# Editing a minibinder against a bacterial beta-ketoacyl-ACP synthase III domain protein

The target was a bacterial beta-ketoacyl-[acyl-carrier-protein] synthase III N-terminal domain-containing protein.

Target sequence: MQKFHQGSIAHICSIVPSKKIVNSQIDNFDEKDKKKIIKQIGVEQRYILNKDKEKISDLYLMAADETLKTLSWDKDSIDAIIVVSQSNEFRFPAMACYLQGVLGLRRDNFLAFDVNLGCSGYVYGLNIAYNYITNGLKRVLLFAGDISSDVVDFNSRDTAFLFGDGVSCTAIENKACQSYFCFKTLGEGYDCIIAPYGGGSICK

Starting binder sequence: DPIRLVDLREYDFKGIPLNKEIQLDDDYFLVMTRYRIEDNQLITEGVLIEKDESGRRKYIPAKFIIYVPPFGGTLSVLIVV

Predicted complex (target, then binder):
């Protein structure tokens, strides 16, 4: 396990897009099949991006604005942006670079990069941020986001009831706190869980 | 229709595997014992278990962020003591 004496999560903000899907109201399946699937997966409603009105970058910006307002963090005090996503709008510039520019964050001694991982990359992103804090960074914004609706077949029984869209912003600060990271590669399947500390994640 | 802040009270977290030992490595285990929502934040709590060479266990109160992959992959966890 990796041991840390510096690093703390100050805030997590999660944002969902506007278009609501209620799984019990999907017309493409019969009622018995819908009821059984909803019971098995435990997801009754979800939100998807309204492509006519919304971009994933709007969600990131809203999450960042809420986070900075809640914490009263000065924009020039932020040292880095990390974006964990497989669904960014641009191949280049990196979404992190775009967000630095639009948010008006500091230019000098500022790190901005993306990690091309889905929901599994969130704890990797936290670990990267904690390592930077150990090396002298003070404040890091970690974004996680996915637009799974772009790749989901809503007529498929396996995928139609499970996937929603959303983003989060996690504020990580240089604060004395004892913590550990552990990563274990599993060759066998396990039941899926996400149990985020300090806030909800709307990953897959 | 606005883009919206997630309200965690609308979500079901009963899938969290409470009161089960999860092995991290040879010397460390975790058990999540409860969760709560405070100021629209999900807080998952339990114990980190440290096992010495004699097999004696030390129980350390902790908070967790954990991802367990559904189809193989990397178990990943942040543990805050």
């Amino acid at each position: 396990m990796q041991k840390f004496h510096q690093g703390s999560i100050a805030h997590i903000c999660s944002i969902v897009p506007s278009k609501k899907i209620v799984n019990s109201q999907i017309d493409n399946f019969d009622e018995k099949d819908k009821k059984k699937i909803i019971k098995q997966i435990g997801v009754e409603q979800r939100y998807i991006l309204n492509k006519d009105k919304e971009k994933i970058s709007d969600l990131y910006l809203m999450a960042a604005d809420e986070t900075l307002k809640t914490l009263s963090w000065d924009k020039d005090s932020i040292d880095a942006i990390i974006v964990v996503s497989q669904s960014n709008e641009f191949r280049f510039p990196a979404m992190a670079c775009y967000l630095q520019g639009v948010l008006g964050l500091r230019r000098d001694n500022f790190l901005a990069f993306d990690v091309n991982l889905g929901c599994s990359g969130y704890v990797y992103g936290l670990n990267i941020a904690y390592n930077y804090i150990t090396n002298g960074l003070k404040r890091v914004l970690l974004f996680a986001g996915d637009i799974s609706s772009d790749v989901v077949d809503f007529n498929s029984r396996d995928t139609a009831f499970l996937f929603g869209d959303g983003v989060s912003c996690t504020a990580i600060e240089n604060k004395a706190c004892q913590s550990y990271f552990c990563f274990k590669t599993l060759g066998e399947g396990y039941d899926c869980i996400i149990a985020p500390y300090g806030g909800g994640s709307i990953c897959k | 229709d606005p883009i919206r802040l997630v309200d965690l009270r609308e979500y079901d977290f009963k899938g969290i595997p409470l009161n089960k030992e999860i092995q991290l490595d040879d010397d460390y285990f975790l058990v999540m014992t409860r969760y709560r929502i405070e100021d629209n934040q999900l807080i998952t709590e339990g114990v980190l278990i440290e096992k010495d060479e004699s097999g004696r266990r030390k129980y350390i109160p902790a908070k967790f962020i954990i991802y367990v992959p559904p189809f193989g992959g990397t178990l990943s966890v942040l543990i805050v003591v």

Nothing here was measured in an experiment; every structure and binding effect is a computational prediction.

## Candidate 1: V6A

The binder with V6A was predicted to bind less avidly than the starting design, which remained the reference. Val6, in the binder's N-terminal loop, had made a backbone hydrogen bond with target Ser14 and packed against Ser14, Ile15 and Val16. Alanine met only target Leu186 in a shifted pose, and binder Ile3 lost its packing, suggesting that valine helped anchor the loop.

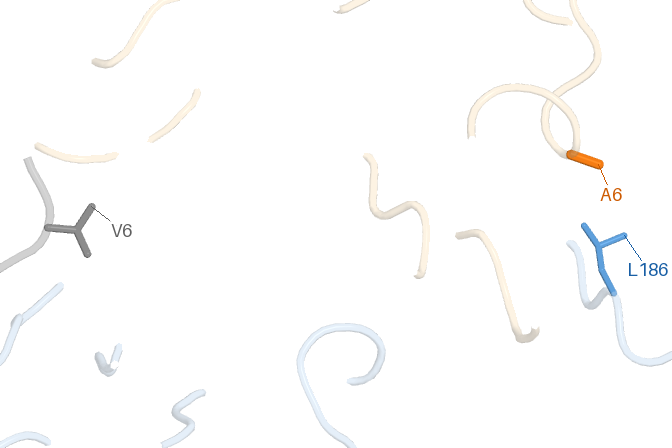
V6A near target Leu186, with the old binder laid onto the new pose, the old side chain gray, the new one orange and target residues blue. These views use one predicted model apiece and draw its polar contacts as dashes; the text counts only contacts that most of the models share.

## Candidate 2: R4K and L5M

Once R4K and L5M were introduced, the binder became a tighter one in the prediction. Lys4 kept arginine's hydrogen bonds and packing with target Val16 and Tyr47. Next along the loop, Leu5 had touched only target Ile15, whereas the longer, flexible methionine also reached Cys13 and Glu66. That reach may have helped, but this comparison could not separate the edits. The pair became the reference.

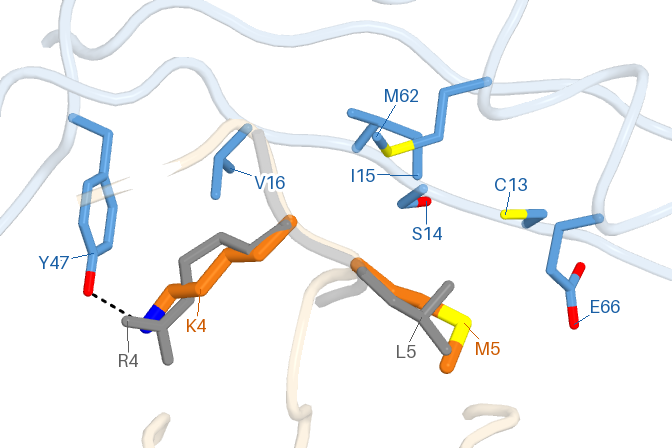
R4K and L5M beside target Cys13, Ile15, Val16, Tyr47 and Glu66.

## Candidate 3: L24F and S76E

L24F and S76E left the binder's predicted hold looser than the reference's, and were dropped. In the binder's first strand, Phe24 added target Met1 to leucine's contact with Cys182. In the fifth, Glu76 kept serine's contacts with target Val123 and Phe183 and added Ser120 and Tyr124, while binder Thr74 and Val77 lost some packing. A charge among largely hydrophobic neighbours may have been costly, though either edit could have been responsible.

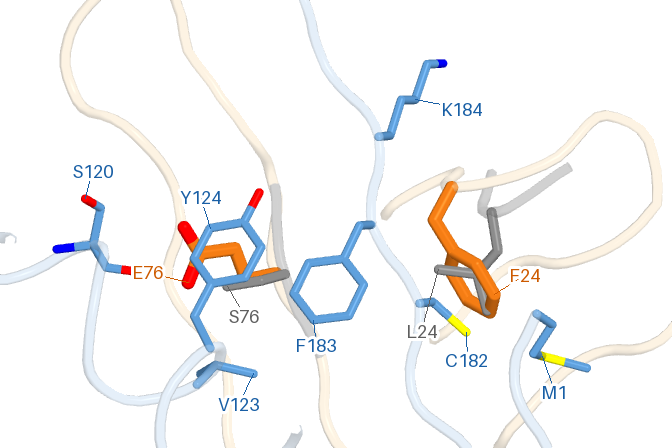
S76E and L24F among target Met1, Ser120, Val123, Tyr124, Cys182 and Phe183.

## Candidate 4: V47I

V47I weakened predicted binding, so the reference stood. Neither residue at this third-strand position made a lasting target contact, yet the pose moved. Direct contacts did not explain the loss.

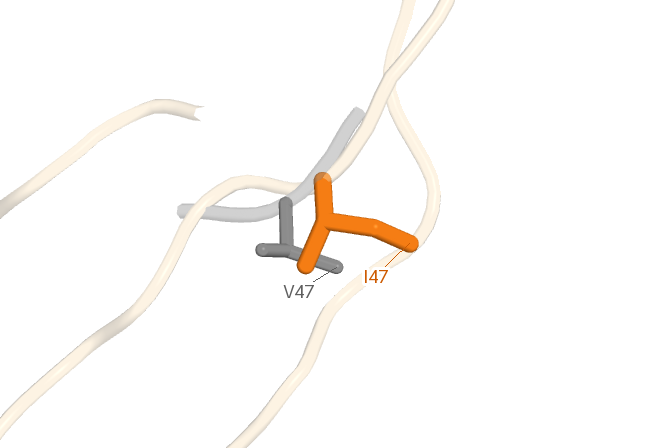
V47I, with no target residue near enough to draw.

## Candidate 5: M5K and Y11P

Modelled engagement of the target by the M5K and Y11P variant waned sharply. Lys5 lost methionine's packing against target Cys13, Ile15 and Glu66, and Pro11 lost tyrosine's glancing contact with target Tyr47. The pose shifted, and binder Lys4 lost its backbone bond to target Val16. Either the new charge or proline's restricted backbone could have unsettled the loop. Neither edit was kept.

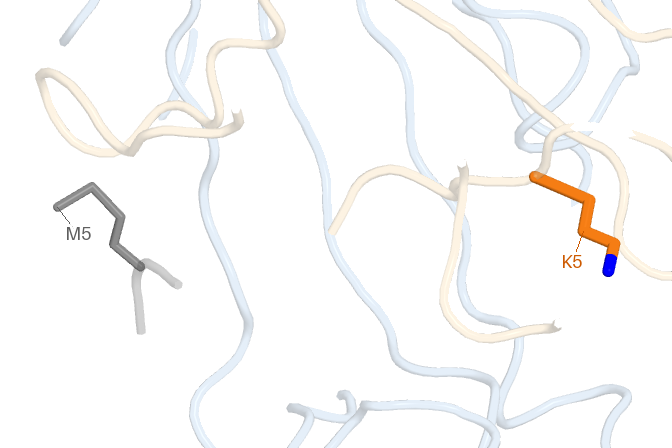
M5K, with the old binder laid onto the new pose and no target residue near enough to draw.

## Candidate 6: P69N

The binder with P69N was expected to bind about as avidly as the reference, which was retained. Neither proline nor asparagine at this loop position steadily touched the target. Binder Thr74 lost packing against target Tyr124 and Phe183 and a hydrogen bond to Thr185, suggesting that those contacts were dispensable.

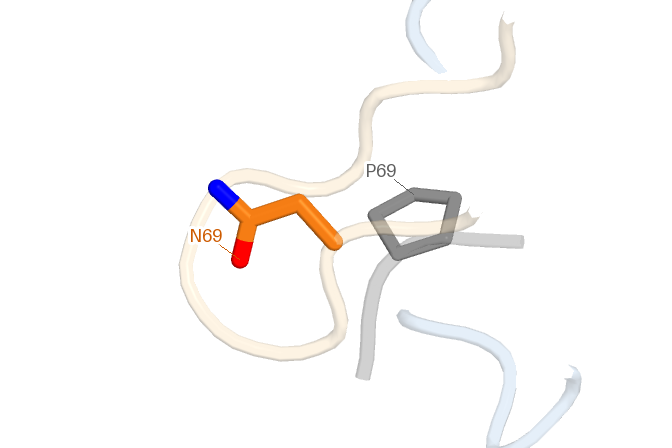
P69N, with no target residue within drawing range.

## Candidate 7: E10Q and I65A

With E10Q and I65A in place, the design became a far weaker predicted binder and was set aside. In the reference, loop residue Glu10 had only grazed target Gln45 and Tyr47, while fourth-strand Ile65 rested against target Tyr122 and Leu126. Losing hydrophobic bulk against that helix was a plausible cause, but the variant could not be placed reliably, and neither edit was tested alone.

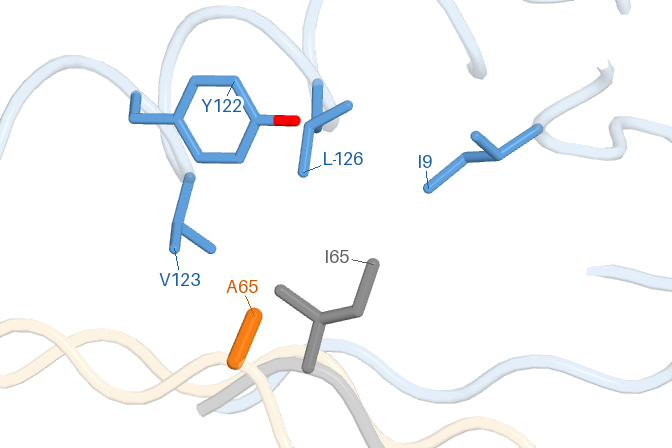
I65A with target Ile9, Tyr122, Val123 and Leu126.

## Candidate 8: K4I and L24F

K4I and L24F left the computed hold far looser, and the reference was unchanged. Binder Lys4 had engaged target Val16 and Tyr47, and binder Leu24 had touched target Cys182; the new pose was too uncertain to read. Isoleucine's side chain cannot hydrogen-bond to Tyr47, which may have mattered, although L24F had also appeared in an earlier losing pair.

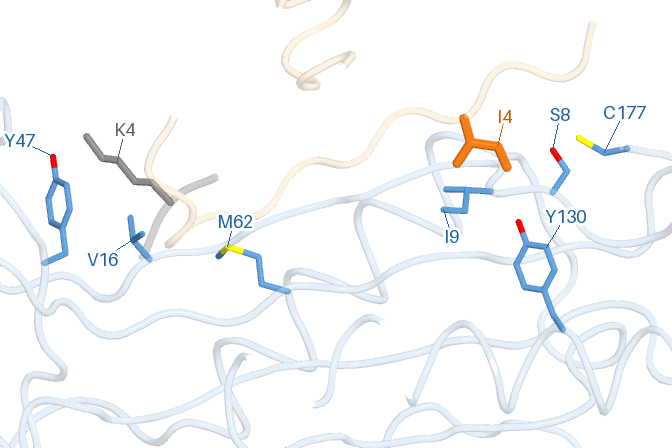
K4I, with the variant laid onto the earlier design's pose and target residues including Val16, Tyr47 and Met62.

## Candidate 9: D1L and Q41I

D1L and Q41I weakened modelled binding and were discarded. At the binder's tip, aspartate had brushed target Ser18, and leucine brushed both Ser18 and Glu54. Third-strand Gln41 had packed against target Ile12 and hydrogen-bonded to its backbone, whereas isoleucine scarcely reached it. The missing hydrogen bond offered the likelier explanation, though an unproven one.

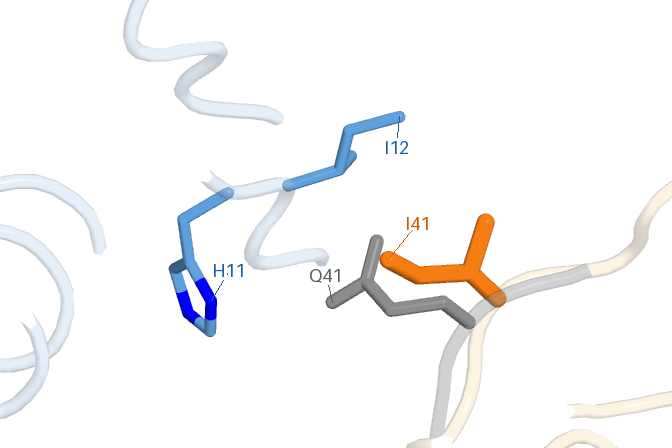
Q41I beside target His11 and Ile12.

## Candidate 10: V6I and L24K

Predicted engagement by the V6I and L24K variant fell steeply, and neither edit was kept. No dependable pose emerged. Binder Val6 had sat against target Ser14 and Ile15, and binder Leu24 against target Cys182. Crowding at the first site or a charge at the second might have been to blame.

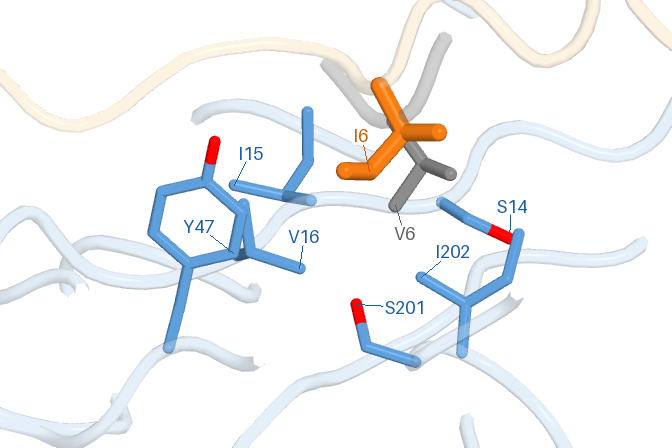
V6I with target Ser14, Ile15, Val16 and Tyr47.

## Candidate 11: S76A and L78F

The binder with S76A and L78F was predicted to bind far less avidly, so the reference stayed. Both edits lay in the fifth strand. Ala76 still touched target Val123 and Phe183, while Phe78 added target Ile9, Leu126 and Ser179 to leucine's contacts with Tyr130 and Phe181. The pose moved, and binder Met5, Ile65 and Val77 each lost a contact. The larger ring may have displaced the binder, or serine's hydroxyl may have been missed.

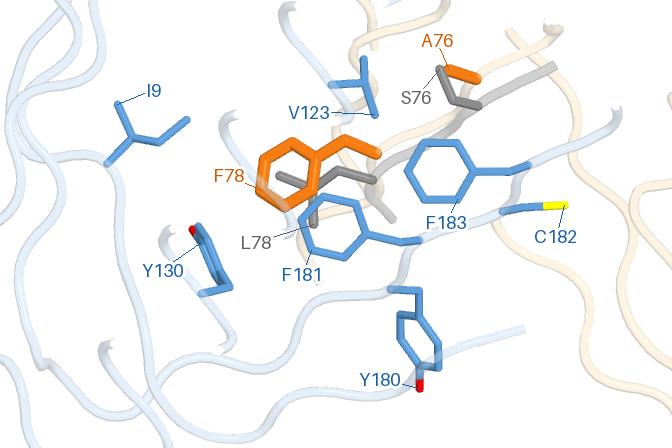
L78F and S76A among target Ile9, Val123, Tyr130, Phe181 and Phe183.

## Candidate 12: P2E

Once P2E was introduced, the design became a tighter predicted binder and the new reference. Proline had skimmed target Ser18, and glutamate skimmed both Pro17 and Ser18, while binder Val6 lost its contact with target Ile15. These small changes did not explain the gain; a freer N-terminal backbone was one possibility.

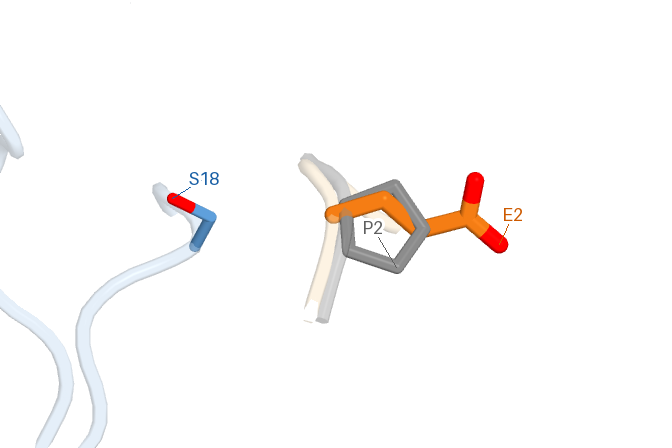
P2E beside target Ser18.

## Candidate 13: M5V

M5V left the predicted hold about as it was, and Met5 was retained. In this reference, methionine touched target Cys13 and Glu66; valine touched Cys13 and Ile15, and binder Val6 regained Ile15. The site seemed to accept hydrophobic side chains of different shapes.

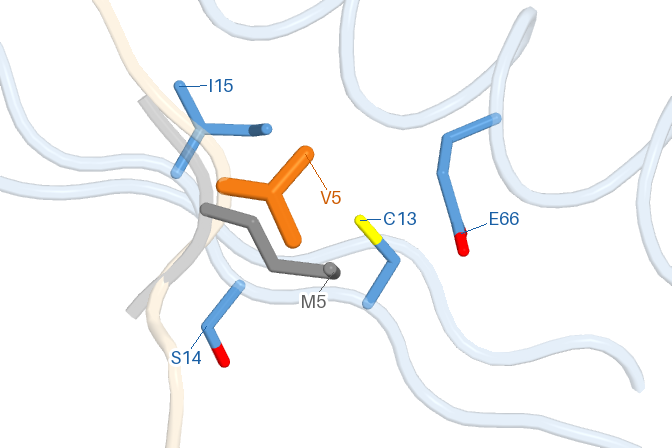
M5V near target Cys13, Ser14, Ile15 and Glu66.

## Candidate 14: D12T and P70D

D12T and P70D strengthened predicted binding, and both loop edits entered the reference. Thr12 lightly touched target Gly42, where aspartate had made no stable contact. Pro70 had grazed target Tyr190, Asp191 and Cys192, whereas Asp70 packed against target Leu186. In the shifted pose, binder Tyr28 gained target Tyr180, binder Leu48 gained target Met1, and binder Ile66 replaced Ile65 against target Tyr122. The benefit may have come from this reseating, with neither edit separately creditable.

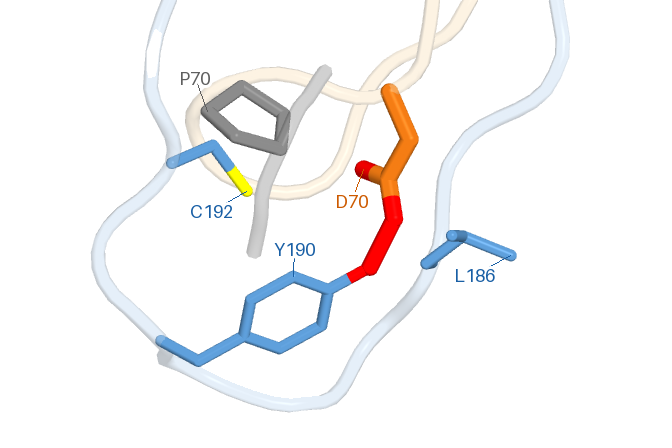
P70D near target Leu186, Tyr190 and Cys192, with the old binder laid onto the new pose.

## Candidate 15: Y59R and S76A

Computed engagement by the Y59R and S76A variant dropped greatly, and the reference held. Fourth-strand position 59 had no persistent target contact before or after, and Ala76 kept serine's contacts with target Val123 and Phe183. However, the pose shifted, costing binder Gln41 its hydrogen bond and Tyr28 and Leu48 their recent gains. A second large loss involving S76A cast suspicion on that edit without isolating it.

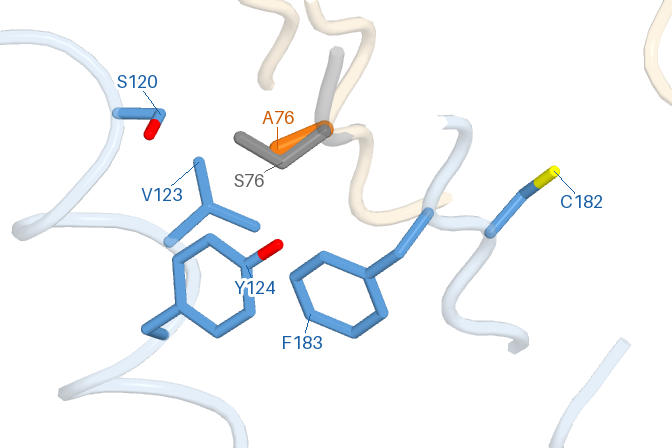
S76A among target Ser120, Val123, Tyr124, Cys182 and Phe183.

## Candidate 16: K4R and S76A

The binder with K4R and S76A was expected to bind far less avidly, and was not adopted. Arg4 kept the backbone bond to target Val16 but lost lysine's packing and its hydrogen bond to target Tyr47. Ala76 again kept serine's neighbours while the pose moved.

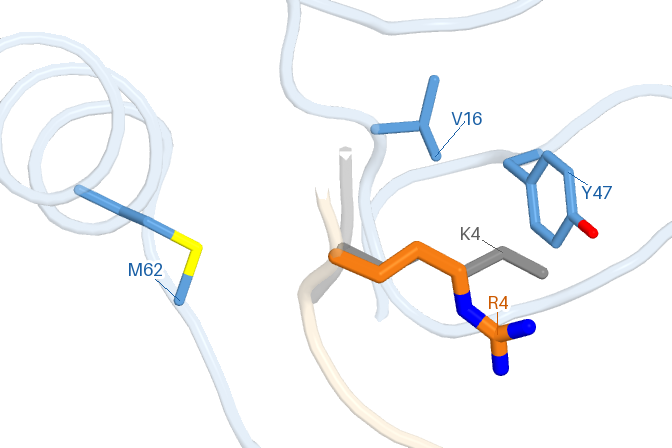
K4R beside target Val16, Tyr47 and Met62.

## Candidate 17: K4R

With K4R alone, the design became a weaker predicted binder, and Lys4 stayed. Arginine preserved the hydrogen bonds to target Val16 and Tyr47 but lost the packing against both, suggesting that the slimmer lysine fitted better in this background. The loss was smaller than in candidate 16, implying that S76A had done additional harm there.

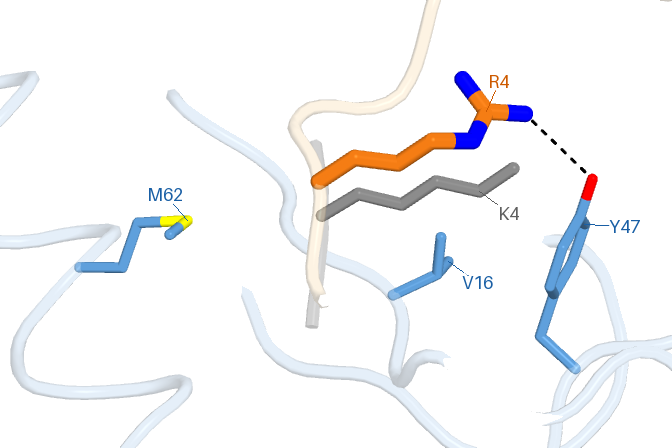
K4R on its own, with target Val16, Tyr47 and Met62.

## The best design

Candidate 14 was the overall best, carrying P2E, R4K, L5M, D12T and P70D. It was predicted to bind far better than the start, with a confidently modelled interface.

Final binder sequence: DEIKMVDLREYTFKGIPLNKEIQLDDDYFLVMTRYRIEDNQLITEGVLIEKDESGRRKYIPAKFIIYVPDFGGTLSVLIVV

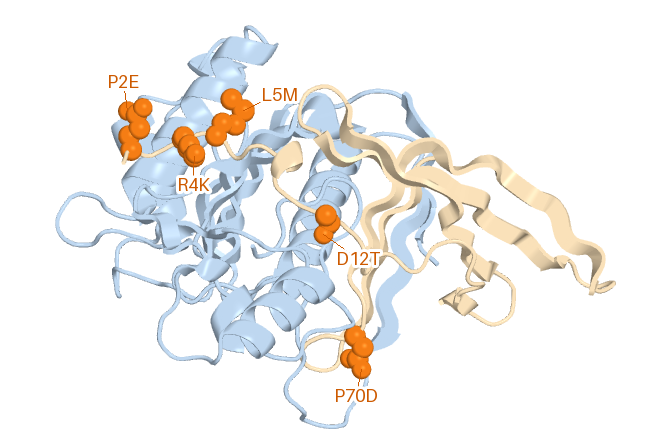
The final complex, with the target pale blue, the binder pale orange and side chains that differ from the start as orange spheres.

## What this target wants from a binder

The predictions favored two stretches of backbone pairing. In the first, binder Lys4 and Val6 bonded to target Val16 and Ser14, while binder Ile3 packed against the target helix bearing Leu59 and Met62. This loop did best with glutamate over proline at position 2, lysine at 4, a hydrophobic methionine or valine at 5, and valine at 6.

In the second, binder Gly73, Leu75, Val77, Ile79 and Val81 paired with alternate target residues from Leu186 to Gln178. Here the predictions favored small, polar serine at binder position 76, although its contacts did not reveal why, and retained leucine at 78. Supporting residues included hydrophobic Leu24 against target Cys182, hydrogen-bonding Gln41 at target Ile12, and the binder's Thr12 and Asp70 as a pair.

The predictions argued most directly against Ala6, Ile47, Arg4 and Ala76 in the binder. Charges at 5, 24 or 76, phenylalanine at 24 or 78, and alanine at 65 lost only in paired edits, making them less certain warnings. Larger side chains that touched more of the target did not reliably improve predicted binding.